The target, a glyoxalase-like domain-containing protein from Actinomycetes: MSAARFKDLCLDAADHQALADWWCAALGYVRHEGEAPGDPSGPVPIVDPAGRGPMIWLNPVPEPKTVKNRLHFDVDGDTGALLAAGATLVRARGGDISWDVLADPEGNEFCCFAPEDD

The starting design, a 63-residue minibinder: RDYRSMSTEELRRELEERLRRMRAAGAPRYKIELLEAIIRALDSSDPKVRRAATPNAQVLYGN

Folding the sequences together gives this model.
């Protein structure tokens, strides 16, 4: 028996309410309201309404991101649409990688995989 | 090239010329679509998206 079981992801954010909305729009996630109204200053859970992806908690922290994250999401998605939504391009696919490296509005790096048309 | 020193109109012309060259050379569709999205971002109604267009272009083509 393992000592632990994977449960949820937690993403620290300076503006956790705005970042929660951003990731909901990007992933098609929705806020998980639960059975009682949440404290808006506390962590915000977002969920995949299809039930396939993990729950993500947007956790408020006072400090901004200053160094490269050691953990990041991989998403299947449209890089152009994510840039139009406010992501930034860190590294484009080509050479030794077949994915784009993006950052969310708070600079959290993630990899975006899109099908090659040709 | 340092796209950060260009006006929006100068950058648009540069990127549109690049797009023409890439289409003529048969570049992969995902490269075409990404450059098209960056050019569209120059005119986005969202100021954060507009401001990101130049650094995004710089990552792709500025080195």
């Amino acid at each position: 028996m393992s000592a632990a079981r994977f449960k949820d992801l937690c993403l620290d954010a300076a503006d956790h309410q705005a970042l929660a909305d951003w990731w909901c729009a990007a992933l098609g996630y929705v806020r998980h309201e639960g059975e009682a109204p949440g404290d808006p200053s506390g962590p915000v859970p977002i969920v995949d309404p299809a039930g396939r992806g993990p729950m993500i908690w947007l956790n408020p922290v006072p400090e901004p991101k200053t160094v490269k994250n050691r953990l990041h999401f991989d998403v299947d998605g449209d890089t152009g649409a994510l840039l139009a939504a406010g992501a930034t391009l860190v590294r484009a696919r080509g050479g030794d990688i077949s994915w784009d490296v993006l950052a969310d509005p708070e600079g959290n790096e993630f990899c975006c995989f899109a099908p090659e048309d040709d | 090239r340092d796209y950060r020193s260009m006006s929006t109109e100068e950058l648009r012309r540069e990127l549109e010329e690049r797009l023409r060259r890439m289409r003529a050379a048969g570049a992969p569709r995902y490269k075409i679509e990404l450059l098209e999205a960056i050019i569209r971002a120059l005119d986005s109604s969202d100021p954060k998206v507009r401001r990101a267009a130049t650094p995004n272009a710089q990552v792709l083509y500025g080195n």

The site comprised a target helix bearing Gly80, Leu83 and Ala84, a strand running from Thr88 to Arg91, and the adjoining loops. From the binder's second helix, Tyr30 lay against target Arg93 and Ala37 against Gly80. From its third, Val49 met target Ala84, while Asn56, Val59 and Leu60 gathered around target Leu89, with Asn56 hydrogen-bonded to its backbone. All structures and binding outcomes here were computed, and none has been measured.

The first mutant, with binder arginine 29 to proline and alanine 52 to isoleucine, was predicted to bind less strongly than its parent, the starting design. Arg29 had made no stable contact, and Ala52 had only grazed target Thr88. The mutant could not be placed reliably, leaving both helix strain from proline and crowding from isoleucine possible.

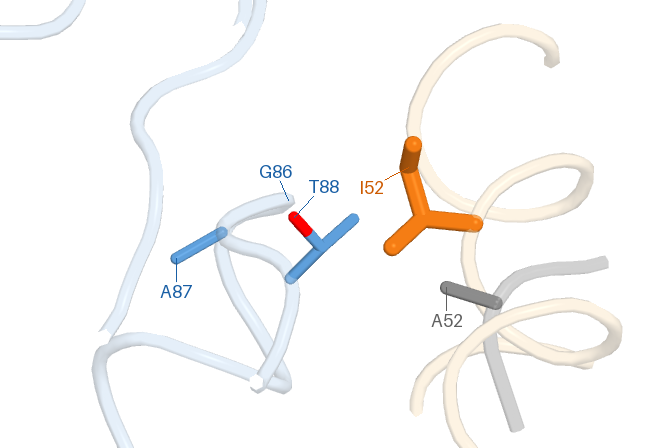
Binder alanine 52 (gray) to isoleucine (orange), with target Gly86, Ala87 and Thr88 in blue. In every panel, a dashed line is a polar contact in that particular model; the text counts only contacts that most of the models share.

With valine 59 to phenylalanine, the computed affinity was lower than the parent's. Valine had rested on target Leu89. No dependable model of the new complex emerged, so the contacts could not explain the loss.

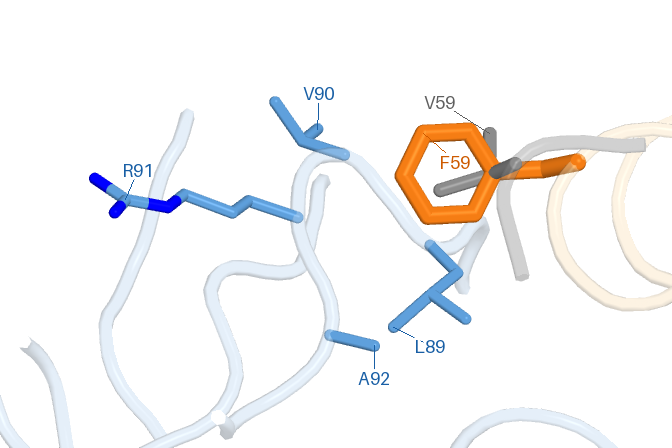
Valine 59 to phenylalanine, beside target Leu89 through Ala92.

Mutating tyrosine 30 to arginine roughly preserved predicted binding. Arginine formed a salt bridge with target Asp100 and contacted Asp117, but also lay against the like-charged target Arg93. Binder Asn56 and Leu60 each lost some packing, so gains and losses may have cancelled. The parent stayed unchanged.

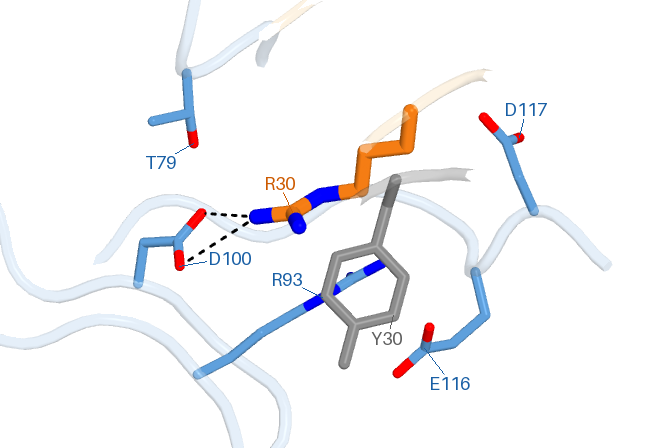
Tyrosine 30 to arginine, near target Arg93, Asp100 and Asp117.

The mutant combining tyrosine 30 to phenylalanine with alanine 52 to tyrosine bound worse, by prediction. It removed a hydroxyl beside target Arg93 and put a large ring where a methyl had brushed target Thr88. Its placement was uncertain, and neither mutation could be blamed alone.

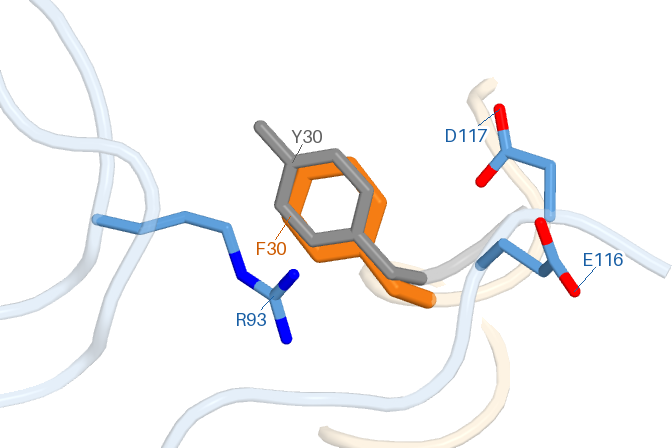
Tyrosine 30 to phenylalanine, near target Arg93, Glu116 and Asp117.

Introduced into the parent, valine 49 to isoleucine produced essentially no net change in modelled binding. The extra carbon extended contact from target Ala84 to Ala85 and Gly86, while binder Leu60 lost touch with target Ala92. The starting design remained the parent.

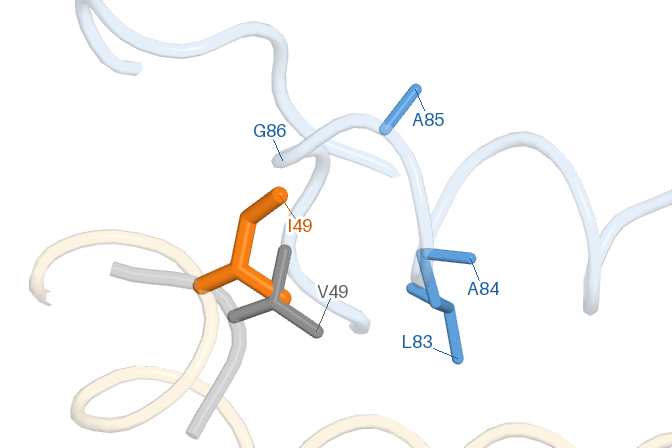
Valine 49 to isoleucine, beside target Leu83 through Gly86.

All told, the mutant with glutamate 33 to arginine and leucine 60 to glycine was expected to bind more weakly. Glu33 had had no regular partner, whereas Leu60 had covered target Leu89 and Ala92. Glycine would remove that cover and might loosen the helix, but there was no trustworthy structure, and the two effects were not separated.

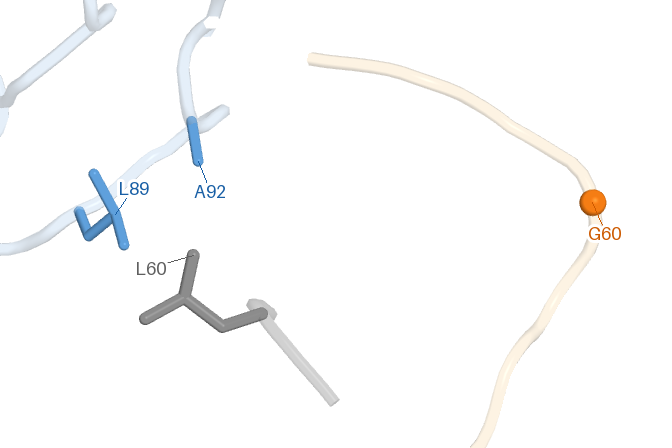
Leucine 60 to glycine, overlaid on the parent's pose, with target Leu89 and Ala92.

The mutant pairing tyrosine 30 to arginine with valine 49 to isoleucine was predicted to bind more strongly, and became the parent. Arg30 bridged to target Asp100, and Ile49 lay on target Ala85 and Gly86 instead of Ala84. Binder Ala41 and Ala52 now reached target Ala84 and Gly86, respectively, and binder Asn56 gained a hydrogen bond to the backbone of target Ala87, although it and Leu60 again lost some packing. Neither mutation had helped alone, so together they may have seated the binder a little differently.

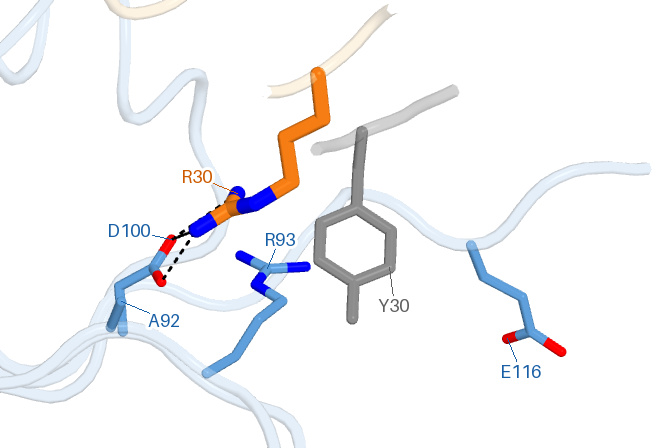
Tyrosine 30 to arginine, with target Ala92, Arg93, Asp100 and Glu116.

With arginine 30 to tyrosine and alanine 52 to methionine, modelled affinity was far lower than the new parent's. Tyrosine could not keep the salt bridge to target Asp100, and methionine may have been too long for the space against target Gly86. No convincing complex was available to check either idea.

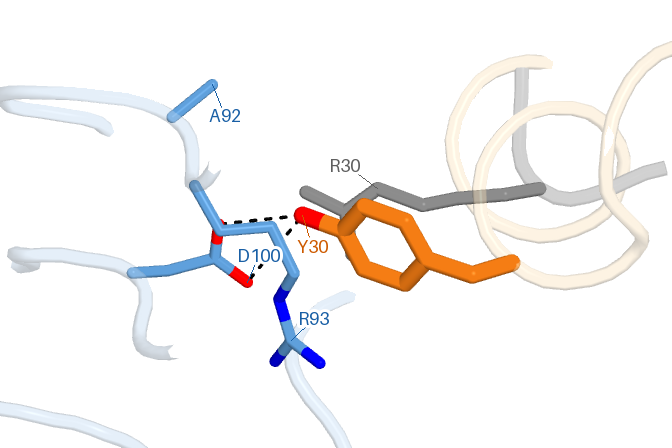
Arginine 30 to tyrosine, near target Ala92, Arg93 and Asp100.

Mutating alanine 37 to lysine greatly diminished predicted binding and left the binder's position unresolved. Alanine had sat against target Gly80, where the absence of a side chain lets helices approach closely. A long, charged residue probably had no room there.

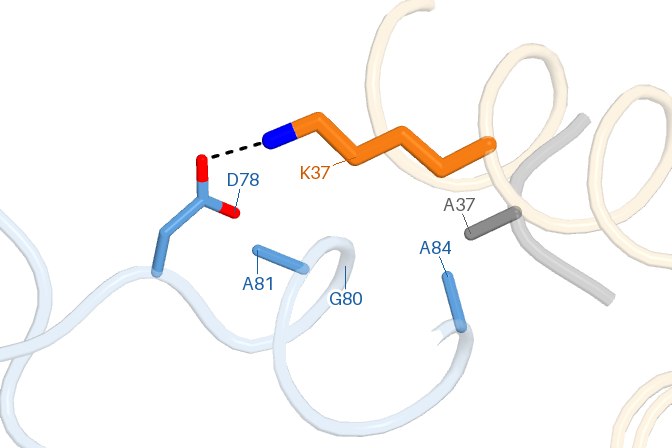
Alanine 37 to lysine, with target Asp78, Gly80, Ala81 and Ala84.

The arginine 30 to lysine mutant bound worse in the calculations and could not be positioned with confidence. The positive charge was retained, which suggested that arginine's reach or its flat guanidinium group mattered for bridging to target Asp100 while lying against Arg93.

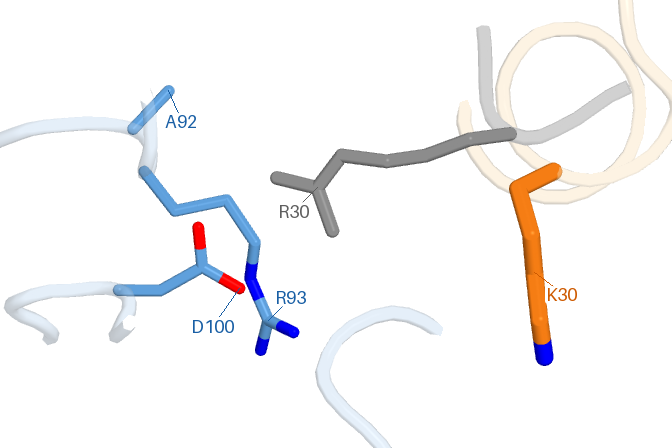
Arginine 30 to lysine, overlaid on the parent's pose, with target Ala92, Arg93 and Asp100.

Introduced into this parent, valine 59 to phenylalanine produced a large gain in predicted binding and was carried forward. Valine had touched only target Leu89, whereas the ring spread along Leu89, Val90 and Arg91. The same mutation had set the starting design back, so its benefit apparently depended on the seating provided by binder Arg30 and Ile49.

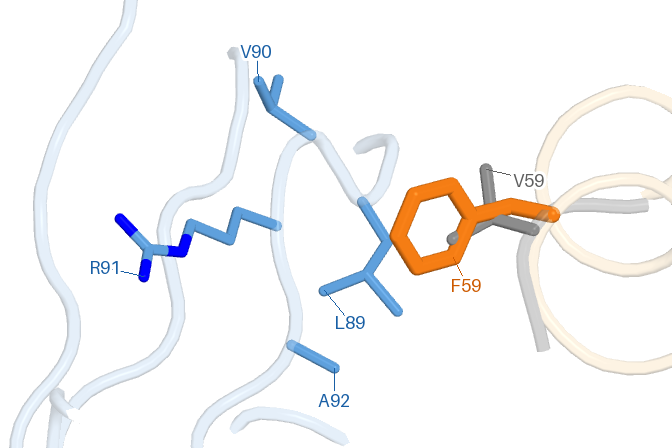
Valine 59 to phenylalanine, with target Leu89, Val90, Arg91 and Ala92.

Overall, the mutant with arginine 30 to tyrosine and isoleucine 39 to alanine was computed to bind far more weakly, with no reliable placement. The salt bridge to target Asp100 was again removed. Ile39 had made no consistent target contact, though shortening it could have disturbed the binder's own packing.

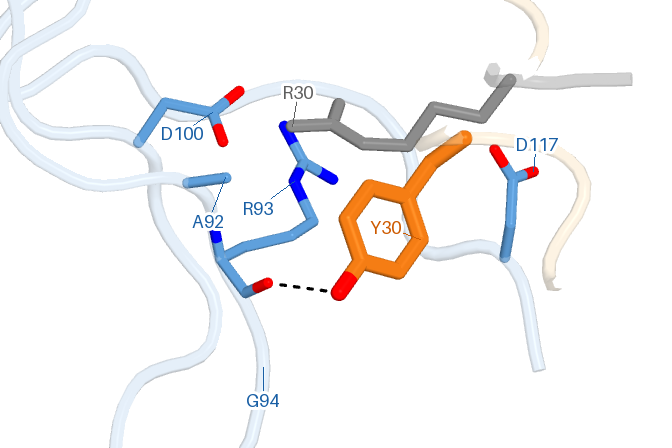
Arginine 30 to tyrosine, near target Arg93, Asp100 and Asp117.

The lysine 31 to glutamate mutant was predicted to bind more strongly, and became the parent. Neither side chain engaged the target steadily, and binder Asn56 lost its packing against target Leu83, so the contacts did not explain the gain. A longer-range effect of reversing the charge was one possibility.

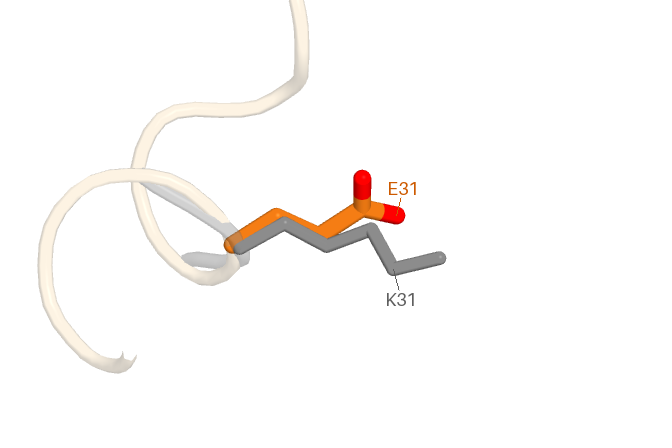
Lysine 31 to glutamate, with no target residue near enough to draw.

With phenylalanine 59 to isoleucine, expected affinity was far lower than the parent's. The ring had by now spanned target Leu89 through Ala92, while isoleucine reached only Leu89. Hydrophobic character alone seemed unable to replace that broad aromatic face.

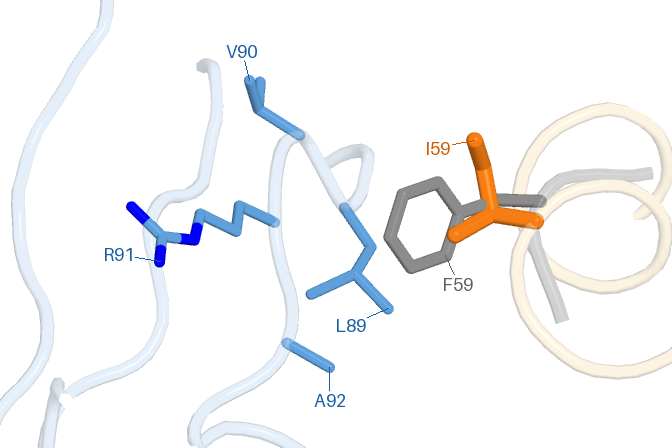
Phenylalanine 59 to isoleucine, beside target Leu89 through Ala92.

Mutating arginine 30 to glycine and phenylalanine 59 to tyrosine sharply diminished modelled binding. Glycine gave up target Arg93 and Asp100, and tyrosine met target Leu83 and Leu89 instead of lying along the strand. Binder Asn56 regained target Leu83, but binder Leu34 left target Thr79, and binder Arg40 and Ala41 left target Ala84. The second helix appeared to have loosened its hold, though either mutation could have contributed.

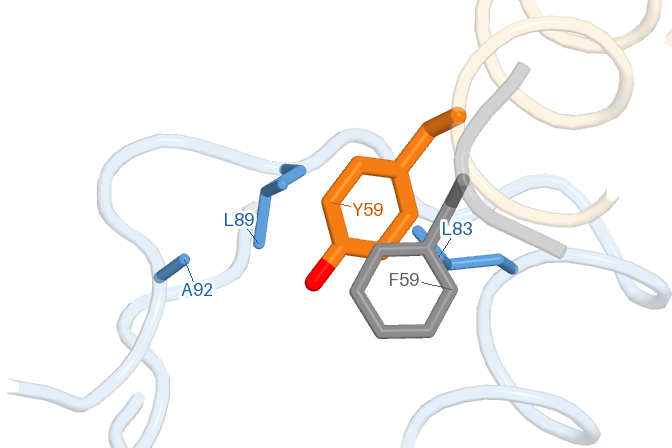
Phenylalanine 59 to tyrosine, with the parent overlaid on the new pose, near target Leu83, Leu89 and Ala92.

The alanine 52 to serine mutant bound about equally, by prediction, and was not kept. Both small side chains rested on target Gly86, and the hydroxyl added no evident interaction.

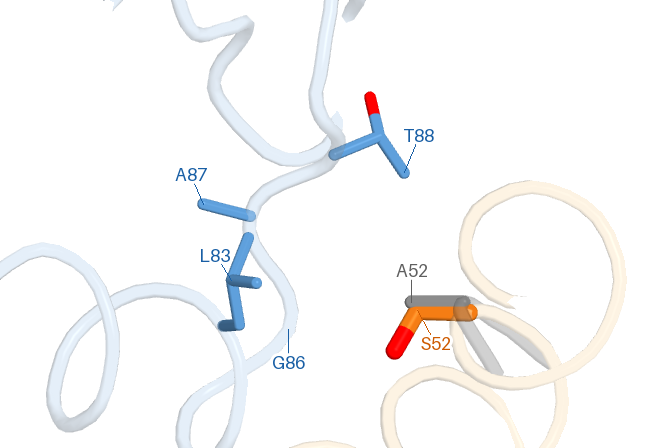
Alanine 52 to serine, with target Leu83, Gly86, Ala87 and Thr88.

Placed in the parent, phenylalanine 59 to proline produced a large loss in computed binding and no credible complex. It removed the ring that had covered target Leu89 through Ala92. Proline, lacking a backbone amide hydrogen, may also have distorted the binder's third helix.

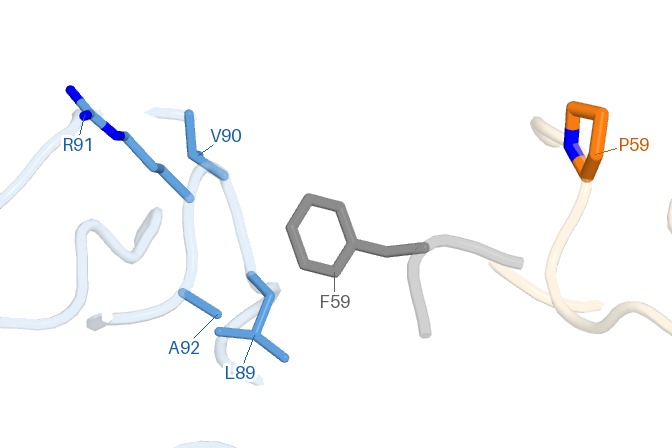
Phenylalanine 59 to proline, overlaid on the parent's pose, with target Leu89 through Ala92.

All told, the mutant with lysine 48 to tryptophan and asparagine 56 to leucine was predicted to bind far more weakly. Lys48 had formed a salt bridge with target Asp15, and Asn56 had hydrogen-bonded to the backbone of target Ala87 and Leu89. Neither replacement offered the same chemistry, but the mutant's placement was uncertain and the cost of each remained unknown.

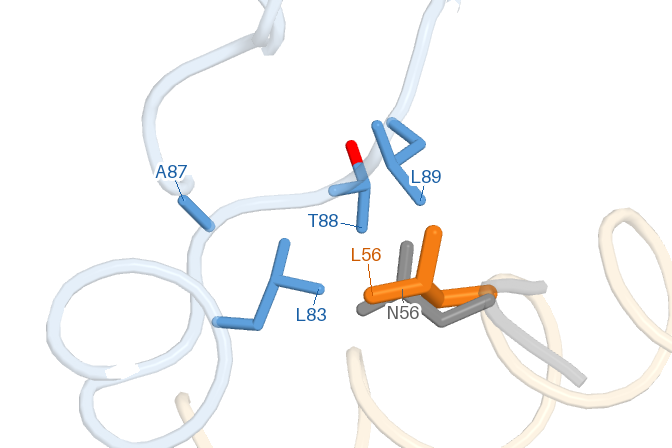
Asparagine 56 to leucine, overlaid on the parent's pose, with target Leu83, Ala87, Thr88 and Leu89.

The best design overall: RDYRSMSTEELRRELEERLRRMRAAGAPRREIELLEAIIRALDSSDPKIRRAATPNAQFLYGN

It carried tyrosine 30 to arginine, lysine 31 to glutamate, valine 49 to isoleucine and valine 59 to phenylalanine. Its interface was modelled with confidence, and its predicted binding was far better than the starting design's.

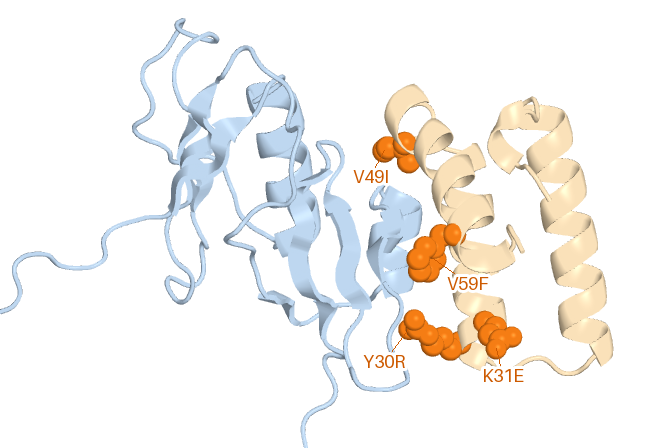
The final complex, target pale blue and binder pale orange, with side chains changed from the start as orange spheres.

Against this target, the predictions favored a binder with Arg30 bridging to target Asp100, together with Ile49 against target Ala85 and Gly86. With that pair present, they strongly favored phenylalanine at binder position 59, lying along target Leu89 through Ala92. Close approaches suited small residues: alanine at 37 opposite target Gly80, and alanine or serine at 52 opposite target Gly86. Binder Glu31 helped without any lasting contact. The favored interface also retained binder Asn56 for backbone hydrogen bonds, Lys48 for target Asp15 and Leu60 for target Leu89, although none of these was mutated alone.

The predictions argued against lysine at binder positions 30 or 37, and against isoleucine or proline at 59. Bulky residues at 52 also looked unfavorable, but that evidence came only from double mutants.